# Designing an antibody against dephospho-CoA kinase

The target, dephospho-CoA kinase from Bacillota: MTVLGITGPTGAGKTTLLREVENLGGGVIDCDEVYHQLLEGDSALQEALEKEFGPLREGTGPIDRKRLGAIVFGDAGKLEALNAIAWRAVVERTQELLQAHRAQGKVLAAVDAIALLECPLRELCQLTVAVLAPPEVRVKRIMAREGISQDYAWARVRAQKPDEYFSQNCDYTLVNDCSTPEEFSQKVRKFLKEALS

The starting Fv, numbered sequentially along each chain: VH: QVQLQQSGPRLVRPSQTLSLTCAISGDSVSSSRSEWSWIRQSPSRGLEWLGRTSYKSKWTDDYAVSVKSRITVNPDTSRNQFTLQLNSVTPEDTALYYCAREQMGSFVELYAFQYWGQGTLVTVSS VL: QSALTQPASVSGSPGQSITISCTGTSSNIGDYDGVSWYQQHPDKAPKVLLYEVDVRPSGVSSRFSGSKSGNTASLTISGLQAEDQADYHCSSLGSGGLDVFGGGTKLTVL

Backbone model:
Amino acid sequence: MTVLGITGPTGAGKTTLLREVENLGGGVIDCDEVYHQLLEGDSALQEALEKEFGPLREGTGPIDRKRLGAIVFGDAGKLEALNAIAWRAVVERTQELLQAHRAQGKVLAAVDAIALLECPLRELCQLTVAVLAPPEVRVKRIMAREGISQDYAWARVRAQKPDEYFSQNCDYTLVNDCSTPEEFSQKVRKFLKEALS
Amino acid sequence: QVQLQQSGPRLVRPSQTLSLTCAISGDSVSSSRSEWSWIRQSPSRGLEWLGRTSYKSKWTDDYAVSVKSRITVNPDTSRNQFTLQLNSVTPEDTALYYCAREQMGSFVELYAFQYWGQGTLVTVSS
Amino acid sequence: QSALTQPASVSGSPGQSITISCTGTSSNIGDYDGVSWYQQHPDKAPKVLLYEVDVRPSGVSSRFSGSKSGNTASLTISGLQAEDQADYHCSSLGSGGLDVFGGGTKLTVL
Repeated sequence: MTVLGITGPTGAGKTTLLREVENLGGGVIDCDEVYHQLLEGDSALQEALEKEFGPLREGTGPIDRKRLGAIVFGDAGKLEALNAIAWRAVVERTQELLQAHRAQGKVLAAVDAIALLECPLRELCQLTVAVLAPPEVRVKRIMAREGISQDYAWARVRAQKPDEYFSQNCDYTLVNDCSTPEEFSQKVRKFLKEALS
Repeated sequence: QVQLQQSGPRLVRPSQTLSLTCAISGDSVSSSRSEWSWIRQSPSRGLEWLGRTSYKSKWTDDYAVSVKSRITVNPDTSRNQFTLQLNSVTPEDTALYYCAREQMGSFVELYAFQYWGQGTLVTVSS
Repeated sequence: QSALTQPASVSGSPGQSITISCTGTSSNIGDYDGVSWYQQHPDKAPKVLLYEVDVRPSGVSSRFSGSKSGNTASLTISGLQAEDQADYHCSSLGSGGLDVFGGGTKLTVL
């Protein structure tokens, strides 16, 4: 099974690439969603966080992310410990999901993570692709998807790494400079035919 | 543990360039999780954010619209410091200047100016 | 001109609770949670009291609390003490997604 690693800035069009992988019968794994699900109900991650940082939840409820943030605030060692615990849990769950796809006989899977290039998830991928788009396009897509202001969308865009970070560290680059979603979908389908042949 | 130590002249003549330095200990100026800002304070305007530099695989700068044509914030990795350069100063640039640091988190929100320099009062006068 | 409006001054007596407001728009307060508060004593640099509206860093007294309603963020100081006499600044989102500060509030403890 070929595992495709997908990364890129928020609002670039990674969801379009994931949808086209599904249309080919591939498995898709959204690692940001995996992390959120683990925080809400995965007792192993929740227990590891509480062992390191003390009480962070009420009963079997979700991790209190604000309390966790306050504990690591201004403390590089504690922030590093949080990151290590979180990445270990996400990597382990992603490996389980990939094994499930292999057991189903799938020949393709996609792993999507905005921080793919900074963590052990990259090592699970045979190919990596950066999905990029102009900042103005990303601002508009973020505003439409999340219902937030233009100023807030720009704050999100300014916080992201530059295009060169993604393109220089991935095997492939896909640029969403397209005027319609369907135009980009066609570009994605062509890319998948060429990269997977 | 992070400490910011400011240095630079306290008197600058109009039309000249204001230049201040902020030396960092306990962190790296090139840390991908840190953003390095200059902020000034005057009785009439209060605190005013001026600009920042941060390393996100390359150096990235953001500047306040009010000073964008005159400001540069420069990192110096060899000395672990960053500088403010403000060109063509007028008496309206008289203020107490601070450097400050923000930390970014991956899994939790951490945005605030966590650490500040001691401040440098700069007078712009002929 | 600040995009965030604070009262110029407030006063209170020891033991009282006081509230300092920071009013903006839906884009920089109402729908945005990155509001922070700073305490500044005379001749000292600002010190962070709160971030994310209501989160206290380790080492900040529980007498300081934050809230947000509509387009107004609030800092509340309970059990007012003489050492609370200082300037208080809010910060949030400005134009183009850049940082902005409120005009500042001088707190006098009577």

All structures and binding effects here come from computation, not measurement.

## Trial 1: VH S to Q at position 106, VL L to V at 93

VH S106 in CDR-H3 grazes target N83, while VL L93 in CDR-L3 rests against target D151 and Y152. How do these mutations change predicted affinity?

It rises, and this becomes the parent sequence. Q106 reaches target W87, and V93 keeps the D151 contact. Glutamine's extra length may help, though neither mutation is tested alone.

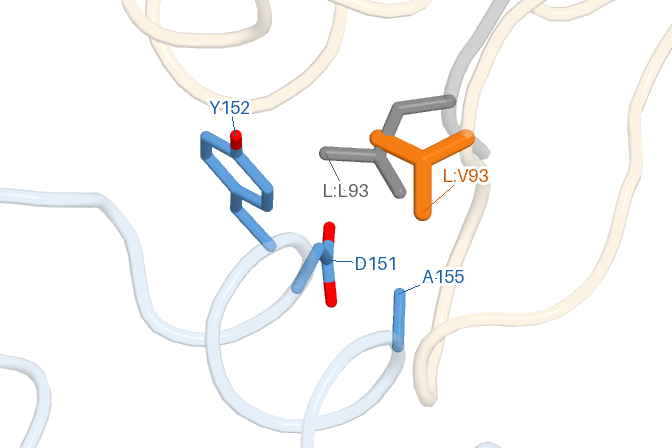
VL L to V at 93, old side chain gray and new orange, with target D151, Y152 and A155 blue. Throughout, dashed lines are the polar contacts of just the one model drawn; the discussion ignores those that don't recur across predictions.

## Trial 2: VL S to L at position 27, D to A at 33, G to Q at 97

VL S27 hydrogen-bonds through its backbone to target S149; VL D33 and G97 skim the helix around target Y152. Does this trio improve or worsen binding?

It worsens predicted binding greatly, so the parent stays. L27 bonds to the backbone of target Q150 and D151, but A33 and Q97 touch little. Target R158 loses its bonds to VH K56 and D62, possibly outweighing that gain.

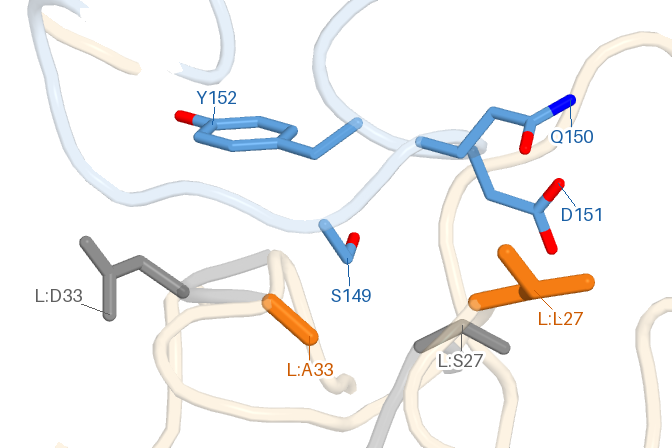
VL S to L at 27 and D to A at 33, with target S149 through Y152.

## Trial 3: VH K to R at position 56, G to N at 105

VH K56 in CDR-H2 bonds to target R158's backbone; VH G105 has no lasting partner. Does the mutant bind more or less avidly?

Apparently neither: predicted binding looks unchanged, and the parent stays. R56 bonds to target A159 instead, and N105 to target N83. An added hydrogen bond may merely repay the cost of displacing water.

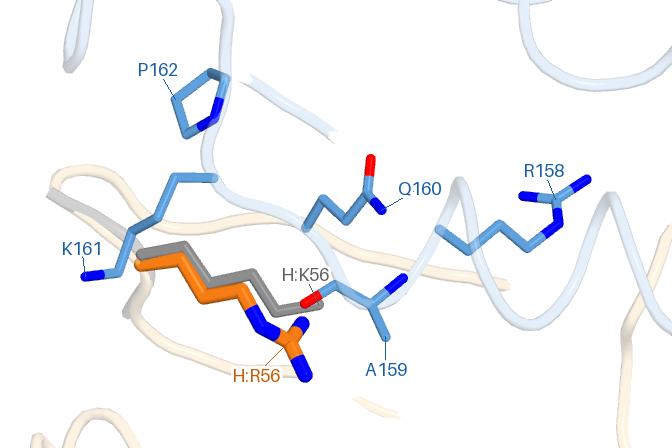
VH K to R at 56, with target R158, A159 and K161.

## Trial 4: VH F to L at position 107, VL Y to I at 51

VH F107 in CDR-H3 nestles among target Y35, N83, A86 and W87. VL framework Y51 bonds to the backbone of target G69 and A70. True or false: these mutations boost affinity?

False; predicted affinity drops sharply, and both are discarded. L107 loses target A86 and the backbone bond to Y35, while I51 loses both hydrogen bonds. Leucine probably fills this aromatic pocket less well.

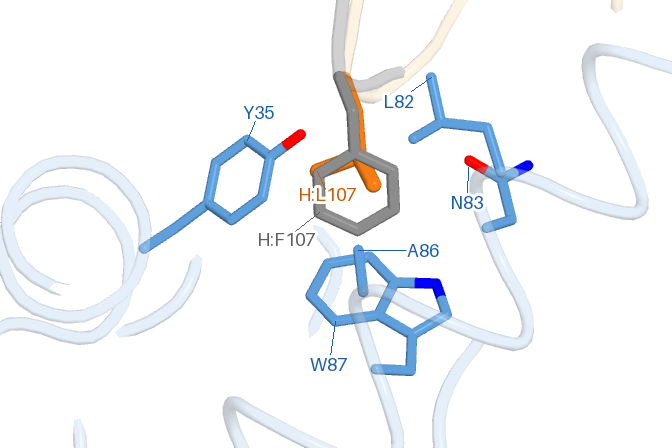
VH F to L at 107, with target Y35, A86 and W87.

## Trial 5: VH S to D at position 32, T to L at 60, VL Y to N at 32

VH S32 and T60 lack stable contacts, and VL Y32 leans on target Y152. What happens to predicted affinity?

It rises, and all three join the parent sequence. VH D32 forms a salt bridge with target K161, plausibly outweighing repulsion from nearby E118. L60 brushes the target, VL N32 retains the Y152 contact, and neighboring VL D31 gains backbone bonds to target S149. The credit cannot be divided.

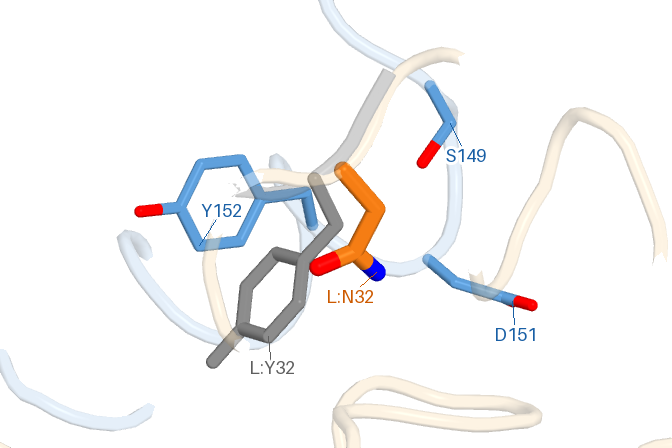
VL Y to N at 32, with target S149, D151 and Y152.

## Trial 6: VH L to H at position 110, VL N to G at 32, S to R at 58

VH L110 lies against target G69, F73 and L79; VL N32 and S58 meet target Y152 and A70, respectively. Is binding improved or worsened?

Worsened, the prediction says, so the parent stands. H110 loses sustained contact, G32 scarcely reaches its partner, and R58 approaches positively charged target K78. Histidine may be too polar for this greasy patch.

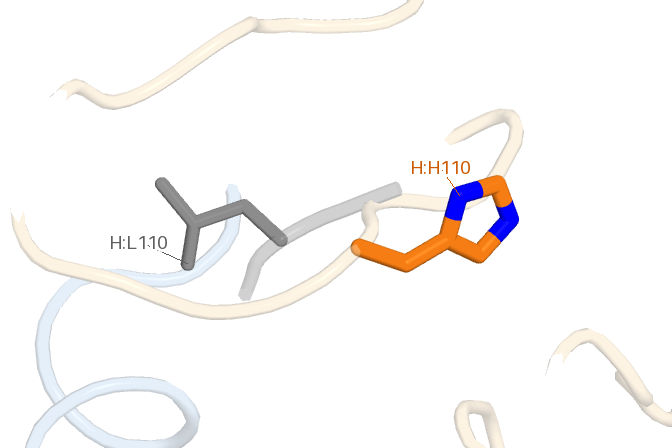
VH L to H at 110, with the old binder overlaid on the new pose.

## Trial 7: VL G to A at position 34, Y to D at 51

VL G34 grazes target Y152, while VL Y51 touches target F73 besides making its hydrogen bonds. Is binding now more or less avid?

Seemingly neither; modelled binding holds level, and neither mutation is kept. A34 settles against target Y152, while D51 keeps F73 but loses the bonds. Either they are dispensable or new packing compensates.

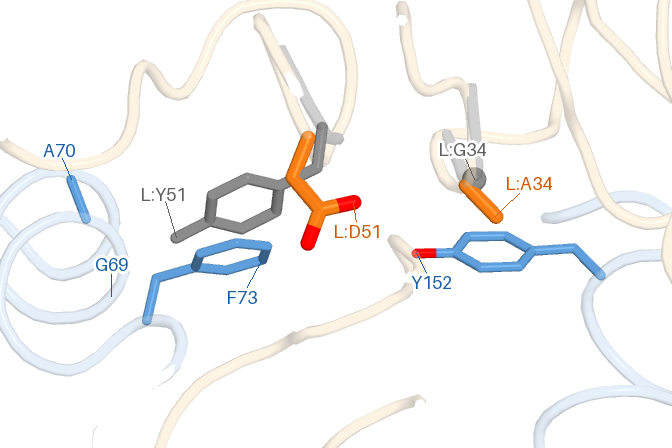
VL Y to D at 51 and G to A at 34, with target G69, A70, F73 and Y152.

## Trial 8: VH S to T at position 57, F to L at 107, VL S to T at 58

VH S57 touches target Y165, VH F107 occupies its pocket, and VL S58 bonds to target A70. True or false: these conservative mutations raise affinity?

False; computed affinity goes down, and the parent remains. Both threonines add contacts, but L107 lets go of target A86 and W87, again suggesting that the ring matters.

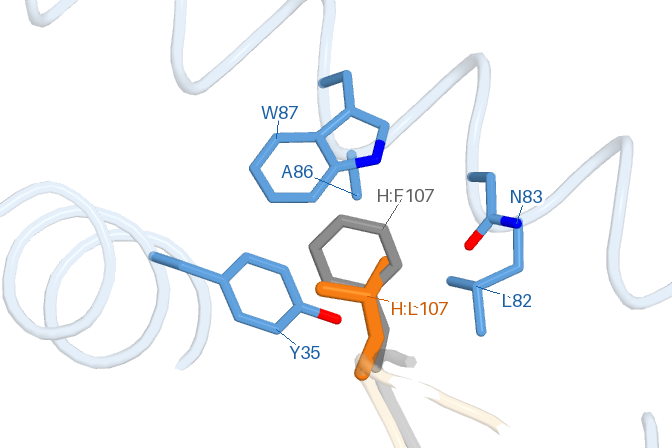
VH F to L at 107, with target Y35, L82 and W87.

## Trial 9: VH Q to I at position 106, VL D to Y at 31

VH Q106 hydrogen-bonds to target W87, and VL D31 in CDR-L1 hugs target I148 and S149. How does predicted affinity respond?

It falls steeply, and the pair is dropped. I106 cannot make that hydrogen bond, and Y31 only brushes target Q150. Tyrosine may be too bulky for close backbone pairing.

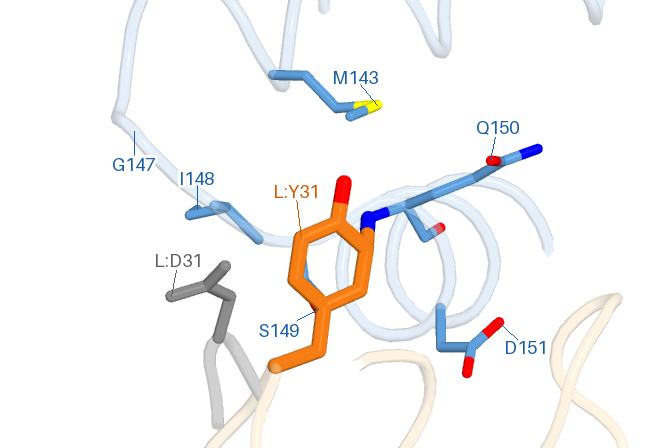
VL D to Y at 31, with target I148, S149 and Q150.

## Trial 10: VH Q to I at position 106, VL D to E at 31, G to R at 96

VH Q106 and VL D31 hold target W87 and S149, while VL G96's backbone bonds to target R158. Do the mutations help or hurt binding?

They hurt predicted binding and are set aside. R96 adds contacts but brings positive charge beside target R158. I106 and E31 both lose hydrogen bonds, so charge alone seems insufficient at VL 31.

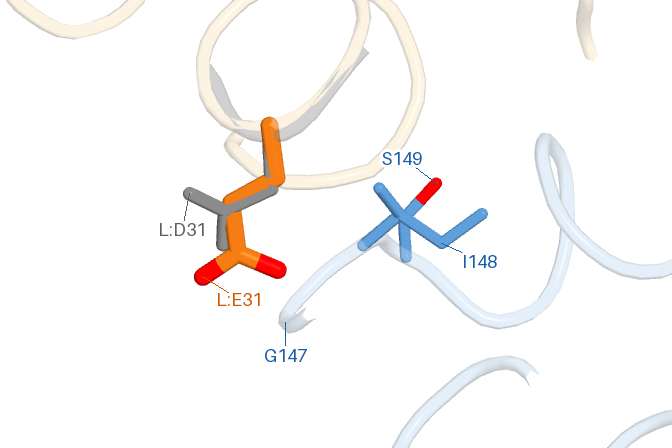
VL D to E at 31, with target G147, I148 and S149.

## Trial 11: VL P to V at position 57, S to R at 95

VL P57 in CDR-L2 rests on target F73, and VL S95 skims target D151. Will the antibody hold on more or less avidly?

Far less, by prediction; the parent stays. Both contacts persist, leaving the large drop poorly explained. VL S58 loses its backbone bond to target A70, so perhaps proline braces this loop.

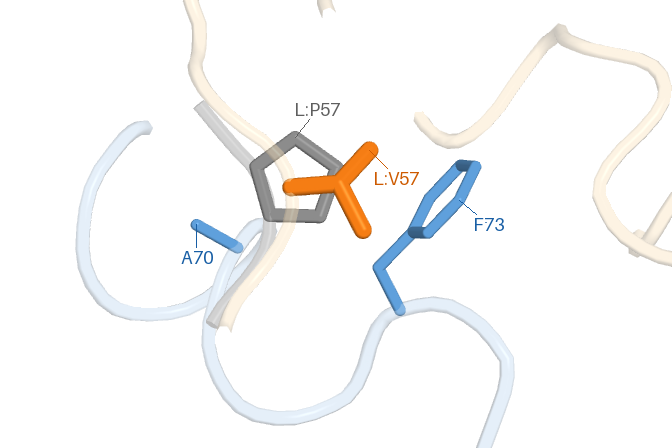
VL P to V at 57, with target A70 and F73.

## Trial 12: VH V to N at position 108, VL G to W at 97

VH V108 tucks against target L68, G69 and L82; VL G97 lightly touches the helix bearing target W154. True or false: affinity increases?

False; expected affinity declines, and neither is kept. W97 lies against target W154 and R158, but N108 leaves valine's site, probably because an amide suits those leucines poorly.

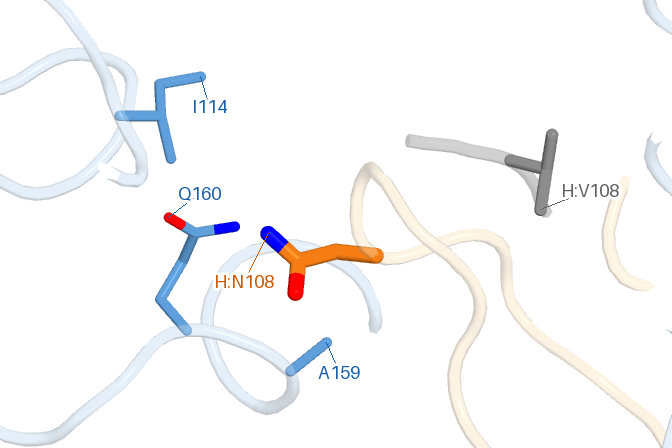
VH V to N at 108, old binder overlaid on the new pose, with target I114, A159 and Q160.

## Trial 13: VH K to Y at position 58, VL D to R at 31

VH K58 forms a salt bridge with target E164, and VL D31 pairs with target S149. Which way does predicted affinity move?

Sharply down, leaving the parent in place. Y58 loses the bridge and R31 the backbone bonds; either loss could be responsible.

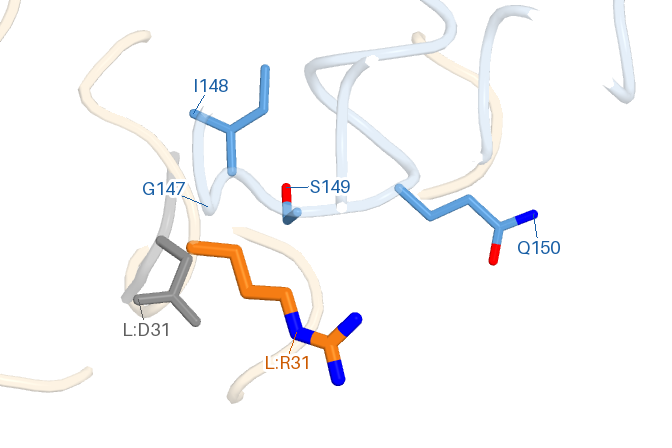
VL D to R at 31, with target I148, S149 and Q150.

## Trial 14: VH K to Q at position 56, S to E at 57, VL G to D at 94

VH K56 touches target A159 and K161, VH S57 meets target Y165, and VL G94 grazes target D151. Does a more negative surface improve or worsen binding?

It worsens modelled binding greatly, and the parent stands. E57 gains a salt bridge with target K161, and D94 a backbone bond to target Q150. However, target R158 trades VH D62 for E35 and nears positive VH R52, a possibly costly rearrangement.

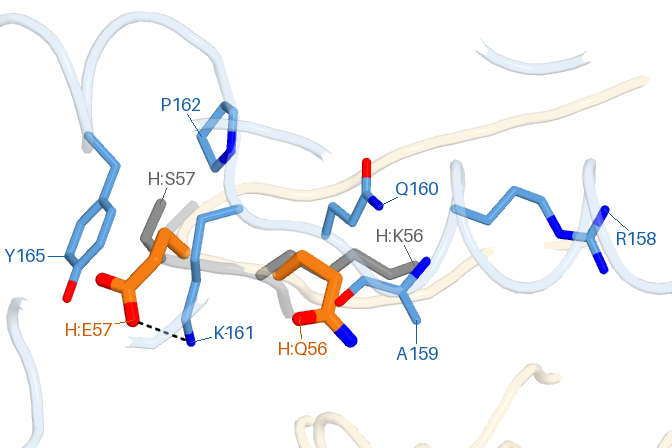
VH K to Q at 56 and S to E at 57, with target A159, K161 and Y165.

## Trial 15: VH S to K at position 57, VL G to S at 97

VH S57 sits against target Y165, and VL G97 just reaches target R158. Does binding become more or less avid?

Much less, the computation suggests, so both are discarded. K57 adds contact with target K161, and S97 with target R158. That arginine again abandons VH D62, hinting that glycine leaves it useful room.

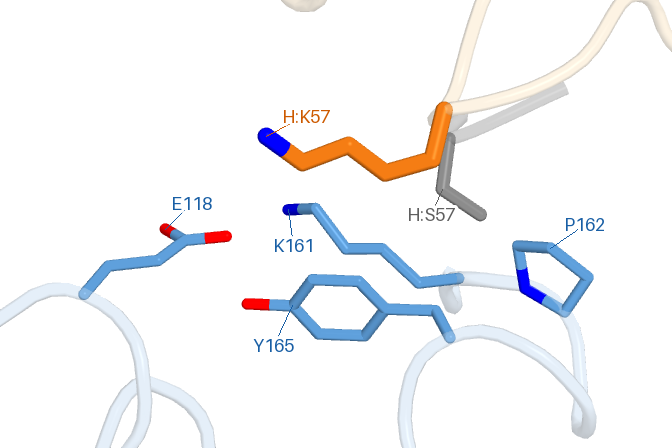
VH S to K at 57, with target K161, P162 and Y165.

## Trial 16: VH F to Y at position 107, V to M at 108, VL N to M at 32

VH F107 and V108 fit beside target W87 and L68, while VL N32 touches target Y152. True or false: larger side chains boost affinity?

False; predicted affinity plunges, and the parent remains. M32 keeps its contact, but the antibody shifts, Y107 loses target N83 and A86, and M108 nearly disengages. The CDR-H3 site probably has little spare room.

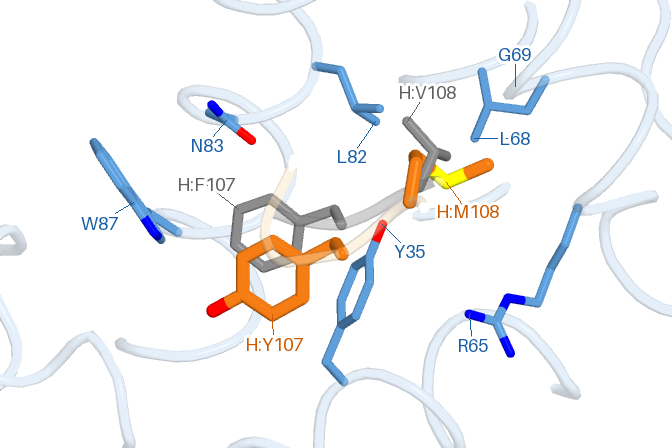
VH F to Y at 107 and V to M at 108, with target Y35, L68, G69 and W87.

## What this target wants

The best design comes from trial 5, carrying VH D32, L60 and Q106 with VL N32 and V93. It is predicted to bind far better than the start, with a confidently modelled interface.

Its sequence: VH: QVQLQQSGPRLVRPSQTLSLTCAISGDSVSSDRSEWSWIRQSPSRGLEWLGRTSYKSKWLDDYAVSVKSRITVNPDTSRNQFTLQLNSVTPEDTALYYCAREQMGQFVELYAFQYWGQGTLVTVSS VL: QSALTQPASVSGSPGQSITISCTGTSSNIGDNDGVSWYQQHPDKAPKVLLYEVDVRPSGVSSRFSGSKSGNTASLTISGLQAEDQADYHCSSVGSGGLDVFGGGTKLTVL

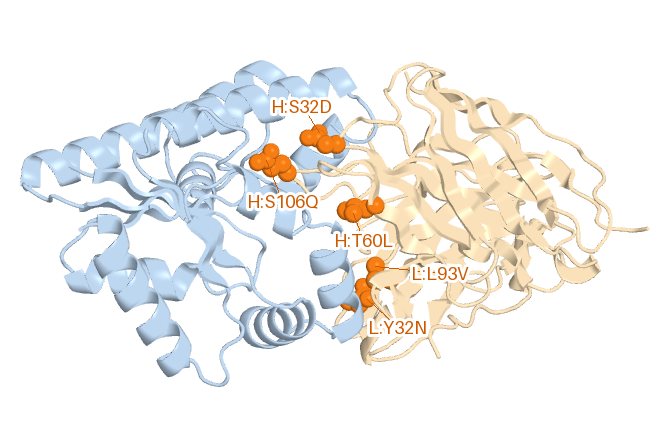
The final complex, target pale blue and binder pale orange, with mutated side chains as orange spheres.

Because mutations always come in groups, single-position lessons are inferences. The predictions favor a hydrophobic CDR-H3 core: phenylalanine at VH 107 against target Y35 and W87, compact valine at 108, and leucine at 110 beside target F73. Glutamine at VH 106 adds a hydrogen bond alongside.

Around that core, they favor salt bridges from VH D32, K58 and D62 to target K161, E164 and R158, respectively. In VL, they favor aspartate at 31, proline at 57 and glycine at 97.

They disfavor polar or bulkier replacements in the core, longer side chains at VL 31, and new contacts bought by pulling target R158 away from VH D62.